# Nanobody edits against a Chryseolinea DUF4878 protein

The target was a DUF4878 domain-containing protein from Chryseolinea, possibly a single domain of it. The site spanned a helical face, neighbouring strands and loops, and the C-terminus.

Target sequence: MRYFLQILTITTAFILFSCGSDSPEGTVKQFLKNIDNFEHDKAEACITENYRESLDNVKKASAGWSESKKETYKKVAKPYNILLKEKTDSTASVFVGLDTDGGMPMRTMFLLKKRNGRWLIDKSEEQF

Starting nanobody (VHH): QVQLQESGGGLVQPGGSLRLSCAASGSISSFERMGWYRQAPGKQRELVAAINKRGGTYYADSVKGRFTISRDNAKNTVYLQMNSLKPEDTAVYYCTASPAVFRYEYWGQGTQVTVSS

Predicted starting complex, target first:
Amino acid sequence: MRYFLQILTITTAFILFSCGSDSPEGTVKQFLKNIDNFEHDKAEACITENYRESLDNVKKASAGWSESKKETYKKVAKPYNILLKEKTDSTASVFVGLDTDGGMPMRTMFLLKKRNGRWLIDKSEEQF
Amino acid sequence: QVQLQESGGGLVQPGGSLRLSCAASGSISSFERMGWYRQAPGKQRELVAAINKRGGTYYADSVKGRFTISRDNAKNTVYLQMNSLKPEDTAVYYCTASPAVFRYEYWGQGTQVTVSS
Repeated sequence: MRYFLQILTITTAFILFSCGSDSPEGTVKQFLKNIDNFEHDKAEACITENYRESLDNVKKASAGWSESKKETYKKVAKPYNILLKEKTDSTASVFVGLDTDGGMPMRTMFLLKKRNGRWLIDKSEEQF
Repeated sequence: QVQLQESGGGLVQPGGSLRLSCAASGSISSFERMGWYRQAPGKQRELVAAINKRGGTYYADSVKGRFTISRDNAKNTVYLQMNSLKPEDTAVYYCTASPAVFRYEYWGQGTQVTVSS
């Protein structure tokens, strides 16, 4: 019984990952951290069903990477610039910028919804 | 993993045209952003043009009205149509692709464009 409850607790923890924040910009920050660490199951906890295809595209892009390539990526990752743009009781928009060396800055607007007291990423739009 | 191969570079006279192609080894519909950078000798690399998965485009001021970026998802290819070429357009042109806000980009090996009499 005790061992069975421990197994169930571990399984429940993996299934019910929390994004770990109660703010829109906190959710975005945690989502990007999970992506940069290749923790896709934890990243899934930060999104709505509407954003699942976008997360799947990210998974596909890194699916063939060696562990060495993943470790190199984590070492060279630069901080994101994250700015809350709009917030209502149930929706939010969060801007993310990333300057690249000698290249185009990445600029993304995340659109979030509040669900059961938690902010979740619902859409993203690349800004030009 | 995903490989980008540029083609279509070469030598052209001022006022001429070239079309660069960037063939991807996989589906480009999964990329949120694809683009072209260029680097002339002794200069920093600069962004020339970009296109997102919805077809929105960006152009550097120096190429607006002369260059057109486009994509063909069925052929997994991105194009840069370069018209009214000037000597200042001489550079190695690199194709890039990014899957999301992932900060890495795939880069091609580059193709030389030379605009000279």

Structures and outcomes were all computed, and nothing was measured. Each variant was built on and compared with the best design so far, called the template. Numbering is sequential along each chain, not by an antibody scheme. Residues belong to the binder unless assigned to the target.

## CDR3, CDR1 and the helical face

R33->K in CDR1 with F102->Y in CDR3 left predicted binding essentially unchanged. Lysine preserved the salt bridge to target E126 and the packing on F128, suggesting that either cation can serve there. Y102 settled against target L32, I35 and V58, where phenylalanine had only grazed Y73 and M106. The pair brought no net benefit and was not kept.

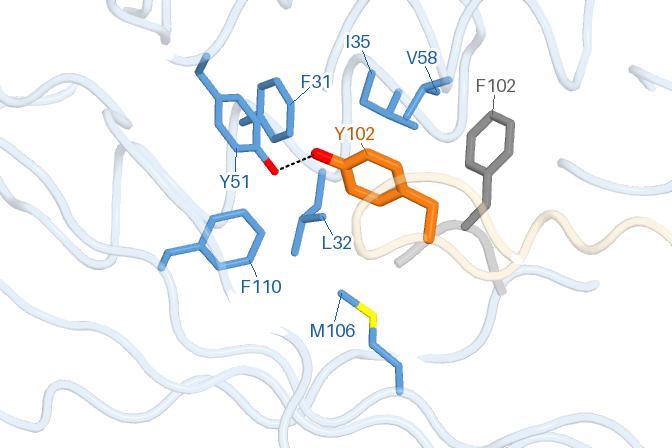
F102->Y near target L32, I35 and V58, with the old side chain gray, the new one orange and target residues blue. The close-ups each come from a single predicted structure, whose polar contacts are dashed; the discussion ignores those that don't recur across predictions.

Y104->F, alone in CDR3, improved predicted binding and gave a new template. Tyrosine had hydrogen-bonded to the backbone of target A61 and packed on W65 and Y73. Phenylalanine gave up that bond but kept both aromatic partners and added target F38, V58, A61 and S62. This largely nonpolar patch probably accommodated the ring better without its hydroxyl. In CDR1, I28 and S29 also gained contacts with target N57.

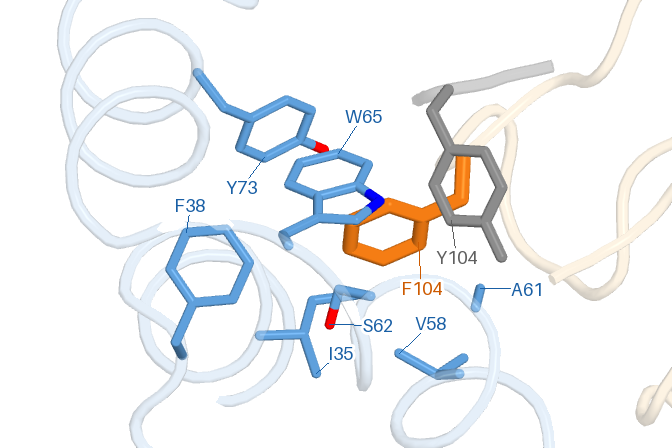
Y104->F among target F38, V58, W65 and Y73, with the old binder laid onto the new pose.

The variant carrying S29->Y in CDR1 and V101->T in CDR3 ranked lower and was dropped. Y29 rested on target K60, forfeiting serine's hydrogen bonds to N57. T101 hydrogen-bonded to target T108 but lost valine's packing on F110. Either the missing polar anchor or the lost nonpolar contact could have been responsible.

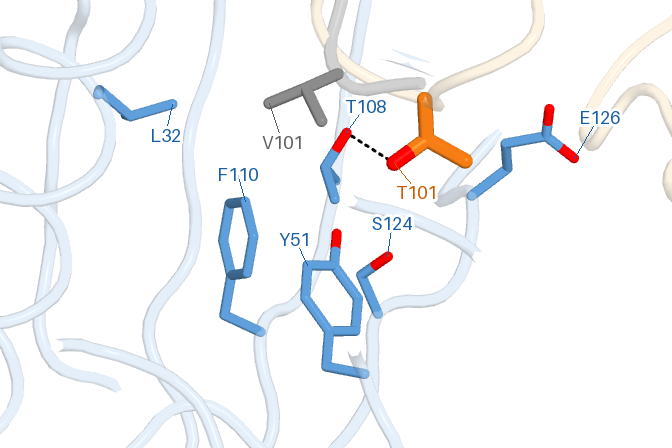
V101->T near target T108, F110 and E126.

## CDR2 and the C-terminal strand

Predicted affinity was lower with the CDR2 edits N52->K and T57->V, so the template stood. Lysine replaced asparagine's hydrogen bond to target E125 with a salt bridge and still bonded to the E126 backbone. Position 57 scarcely reached target F128 in either form. The local contacts did not explain the decline, although S29 lost its bonds to target N57.

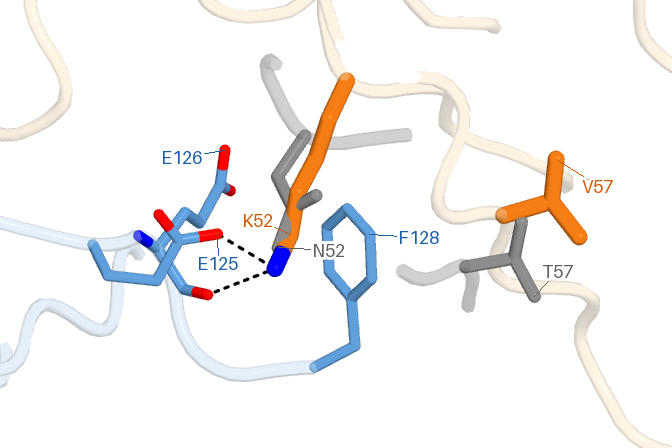
N52->K and T57->V beside target E125, E126 and F128.

E32->P in CDR1 with I51->F in CDR2 was predicted to destabilize the complex and was set aside. Both positions had only marginal target contact before and after, yet I28 and S29 lost contacts with target N57. An indirect effect was plausible, since proline restricts the backbone and position 51 usually faces into the nanobody fold.

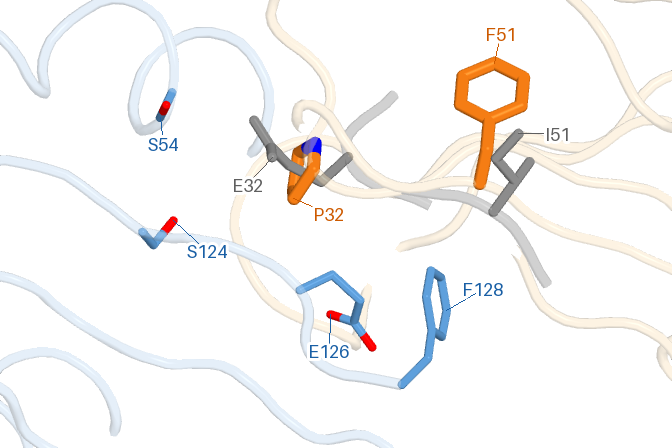
E32->P and I51->F near target S124, E126 and F128.

## The CDR3 aromatics

F102->W with F104->G, both in CDR3, ranked far lower and was discarded. In the template, F102 lay against target L98, M106 and their neighbours, while F104 occupied the patch around W65 and Y73. The variant could not be placed reliably on the target, so its contacts were unknown. Glycine may have emptied the patch and loosened the loop, or tryptophan may have been too bulky.

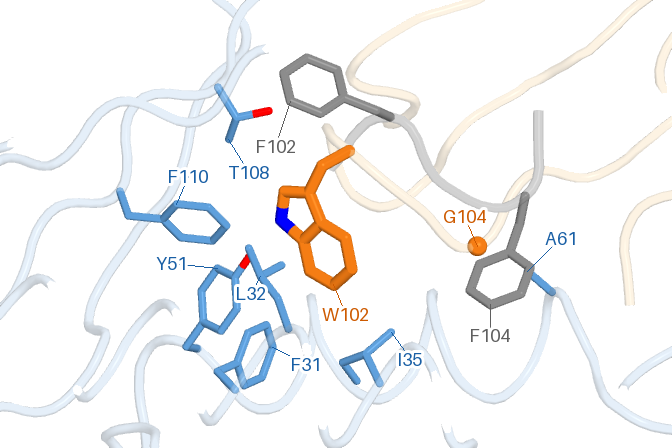
F102->W and F104->G with target F31, L32, I35, A61 and F110.

## Polar contacts of CDR1 and CDR2

S30->N in CDR1 and R54->S in CDR2 together raised predicted affinity, and both entered the template. Position 30 exchanged a hydrogen bond to target N57 for one to target S54, with packing on E53. The new serine hydrogen-bonded to target E125 through both side chain and backbone, replacing arginine's salt bridge. E32 and K53 also gained bonds to the backbone of that target strand. A shorter side chain may have let the loops approach more closely, though neither edit was isolated.

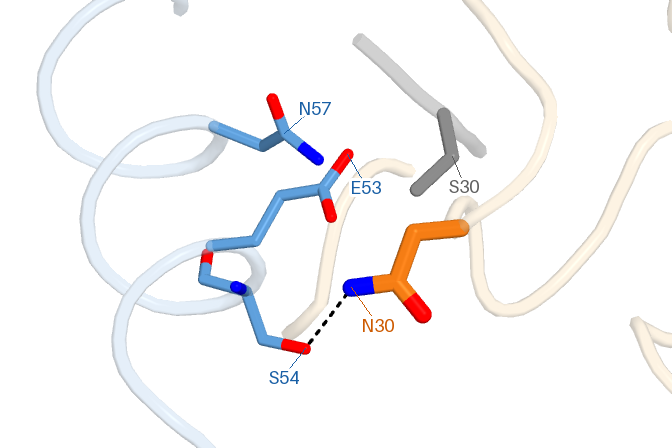
S30->N beside target E53, S54 and N57, with the old binder laid onto the new pose.

The single CDR2 edit A50->S reduced predicted binding and was not adopted. Both residues packed on target F128, so the contacts did not explain the difference. Serine may have paid to bury a hydroxyl against a ring better matched by alanine's methyl group.

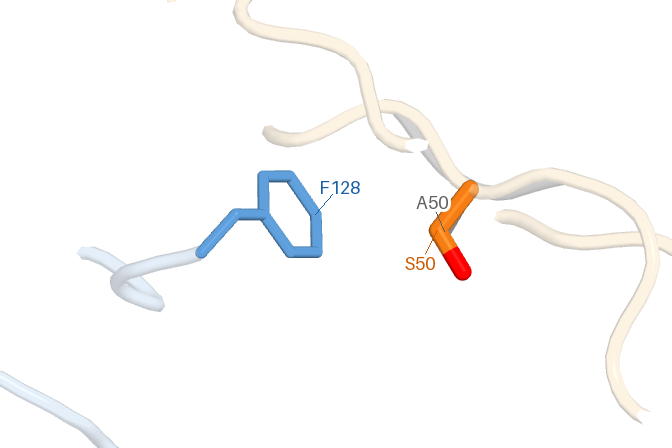
A50->S against target F128.

With N30->Y in CDR1 and A100->H in CDR3, predicted affinity was much lower, and neither edit was kept. Y30 packed on target N57 and lost the bond to target S54. H100 bonded to target Y51 and packed on V58, both of which alanine had only brushed. Meanwhile, E32 and K53 lost their bonds to the C-terminal strand's backbone, suggesting that the added bulk displaced the loops.

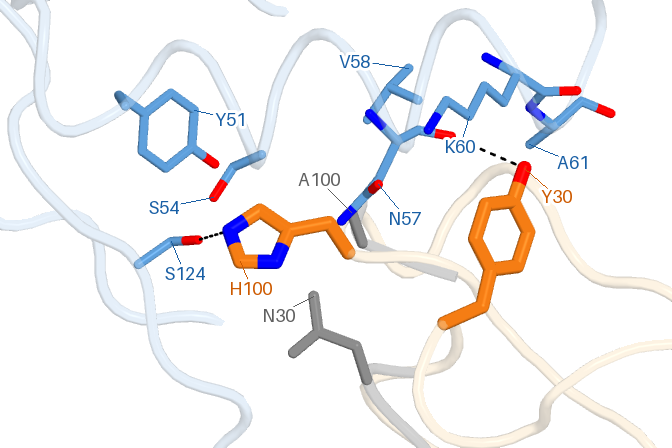
N30->Y and A100->H near target Y51, S54, N57 and V58, with the old binder laid onto the new pose.

E32->I in CDR1 with N52->W in CDR2 was predicted to destabilize the complex severely, leaving the template in place. Glutamate had hydrogen-bonded to target S124 and the backbone of E125 and E126, whereas isoleucine hardly made contact. Tryptophan packed on target M104, E126 and F128 but lost asparagine's bond to the E126 backbone, and A50 lost contact with F128. Nonpolar side chains appeared poorly suited to this exposed, polar strand.

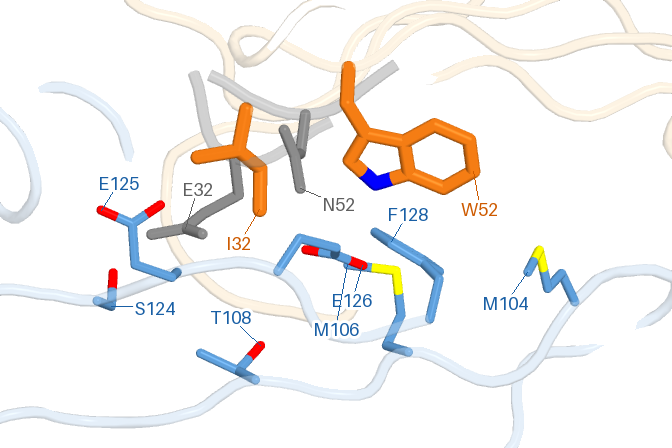
N52->W and E32->I along target M104, S124, E125, E126 and F128.

## CDR3 and its supporting loops

Reverting N30->S in CDR1 while introducing R103->G in CDR3 reduced predicted binding, and the variant was dropped. S30 returned to target N57. Arginine had formed a salt bridge with target D36, bonded to Y80 and the K78 backbone, and packed on Y73, A77 and L98. Glycine retained only a faint contact with Y73. Losing this network was a likely cost, although the reversion could also have contributed.

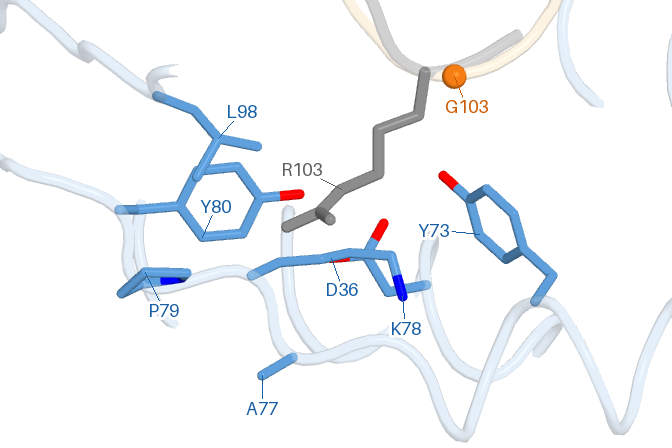
R103->G near target D36, Y73, K78 and Y80.

I51->P in CDR2 with P99->L in CDR3 ranked much lower and was not carried forward. Position 51 remained peripheral to target F128, and leucine packed on target N57 as proline had. These contacts did not account for the result. Adding one proline and removing another may have reshaped the loops, consistent with F104 leaving target Y73 and E32 losing contacts with the C-terminal strand.

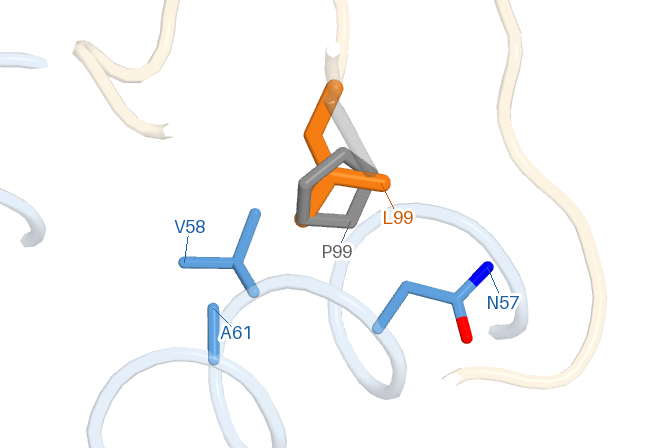
P99->L beside target N57, V58 and A61.

Predicted affinity fell when Y58->V in CDR2 was combined with R103->Y in CDR3, and the template was retained. Valine still packed on target F128 but no longer on M104. Y103 lost the salt bridge to target D36, instead bonding to H40 and the I35 backbone and packing on F38, V58 and Y73. It may have competed for the patch used by F104, which lost contact with target Y73.

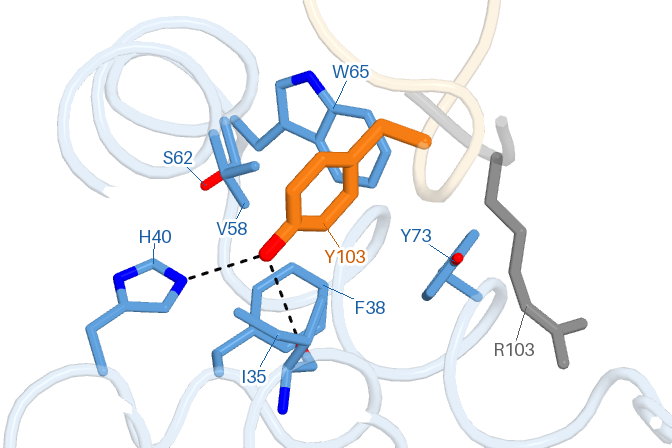
R103->Y among target I35, F38, H40, V58 and Y73.

I51->E in CDR2 with R103->E in CDR3 sharply reduced predicted binding and was discarded. E103 lost arginine's network and only skimmed target Y73, as might be expected of an acid near target D36. E51 stayed at the margin of target F128, but a charge at this normally buried position may have added a penalty.

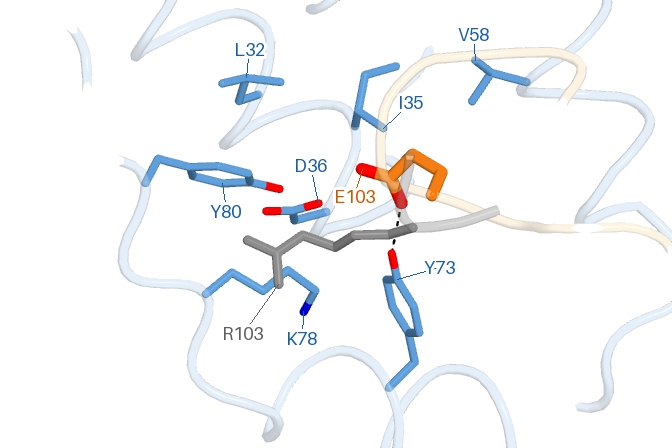
R103->E near target D36, Y73, K78 and Y80.

E32->D in CDR1 with S98->T in CDR3 was predicted to stabilize the complex, and both edits were kept. Aspartate retained the hydrogen bond to target S124 but not glutamate's bonds to the strand backbone, which were thus dispensable here. Threonine, with its extra methyl group, packed on target M106, where serine had no consistent contact. R33 gained a bond to the backbone of target M104, V101 packed on target L98, and R103 exchanged its bond to target Y80 for a backbone pairing with D101. The benefit could not be assigned to either edit alone.

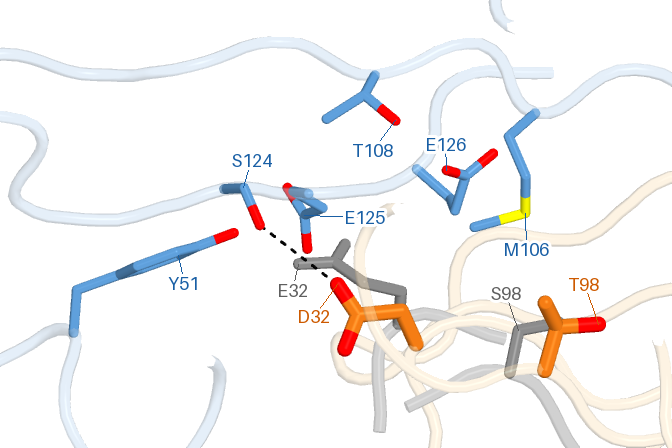
E32->D and S98->T near target M106, S124, E125 and E126.

## The assembled interface

The best design combined Y104->F, S30->N, R54->S, E32->D and S98->T. It ranked far higher than the starting nanobody, with a confidently predicted interface.

Final sequence: QVQLQESGGGLVQPGGSLRLSCAASGSISNFDRMGWYRQAPGKQRELVAAINKSGGTYYADSVKGRFTISRDNAKNTVYLQMNSLKPEDTAVYYCTATPAVFRFEYWGQGTQVTVSS

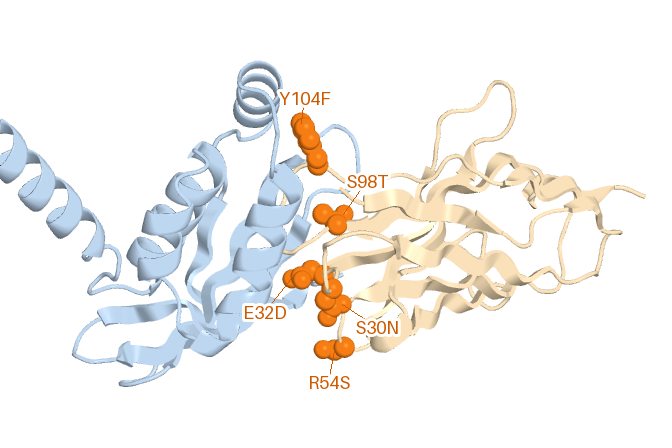
The final complex, with the target pale blue, the binder pale orange and side chains differing from the start as orange spheres.

On the helical face, the predictions favored phenylalanine at 104 against target W65 and Y73, joined in the final model by F102. They also favored a nonpolar V101 against target F110 and arginine at 103 opposite target D36. Small polar residues at 29 and 30 suited the surface around target E53 and N57.

At the C-terminal strand, the predictions favored a short acid at 32 for target S124, a cation at 33 for E126, and compact hydrogen-bonding residues at 52 and 54 for E125 and E126. A50 and Y58 covered target F128, while T98 met M106.

The predictions disfavored a hydroxyl at 50 or 104, each supported by a single edit. Paired edits argued less directly against replacing R103 or I51, stripping the ring from 104, adding bulk at 29, 30, 52 or 100, making 32 nonpolar, and adding or removing loop prolines.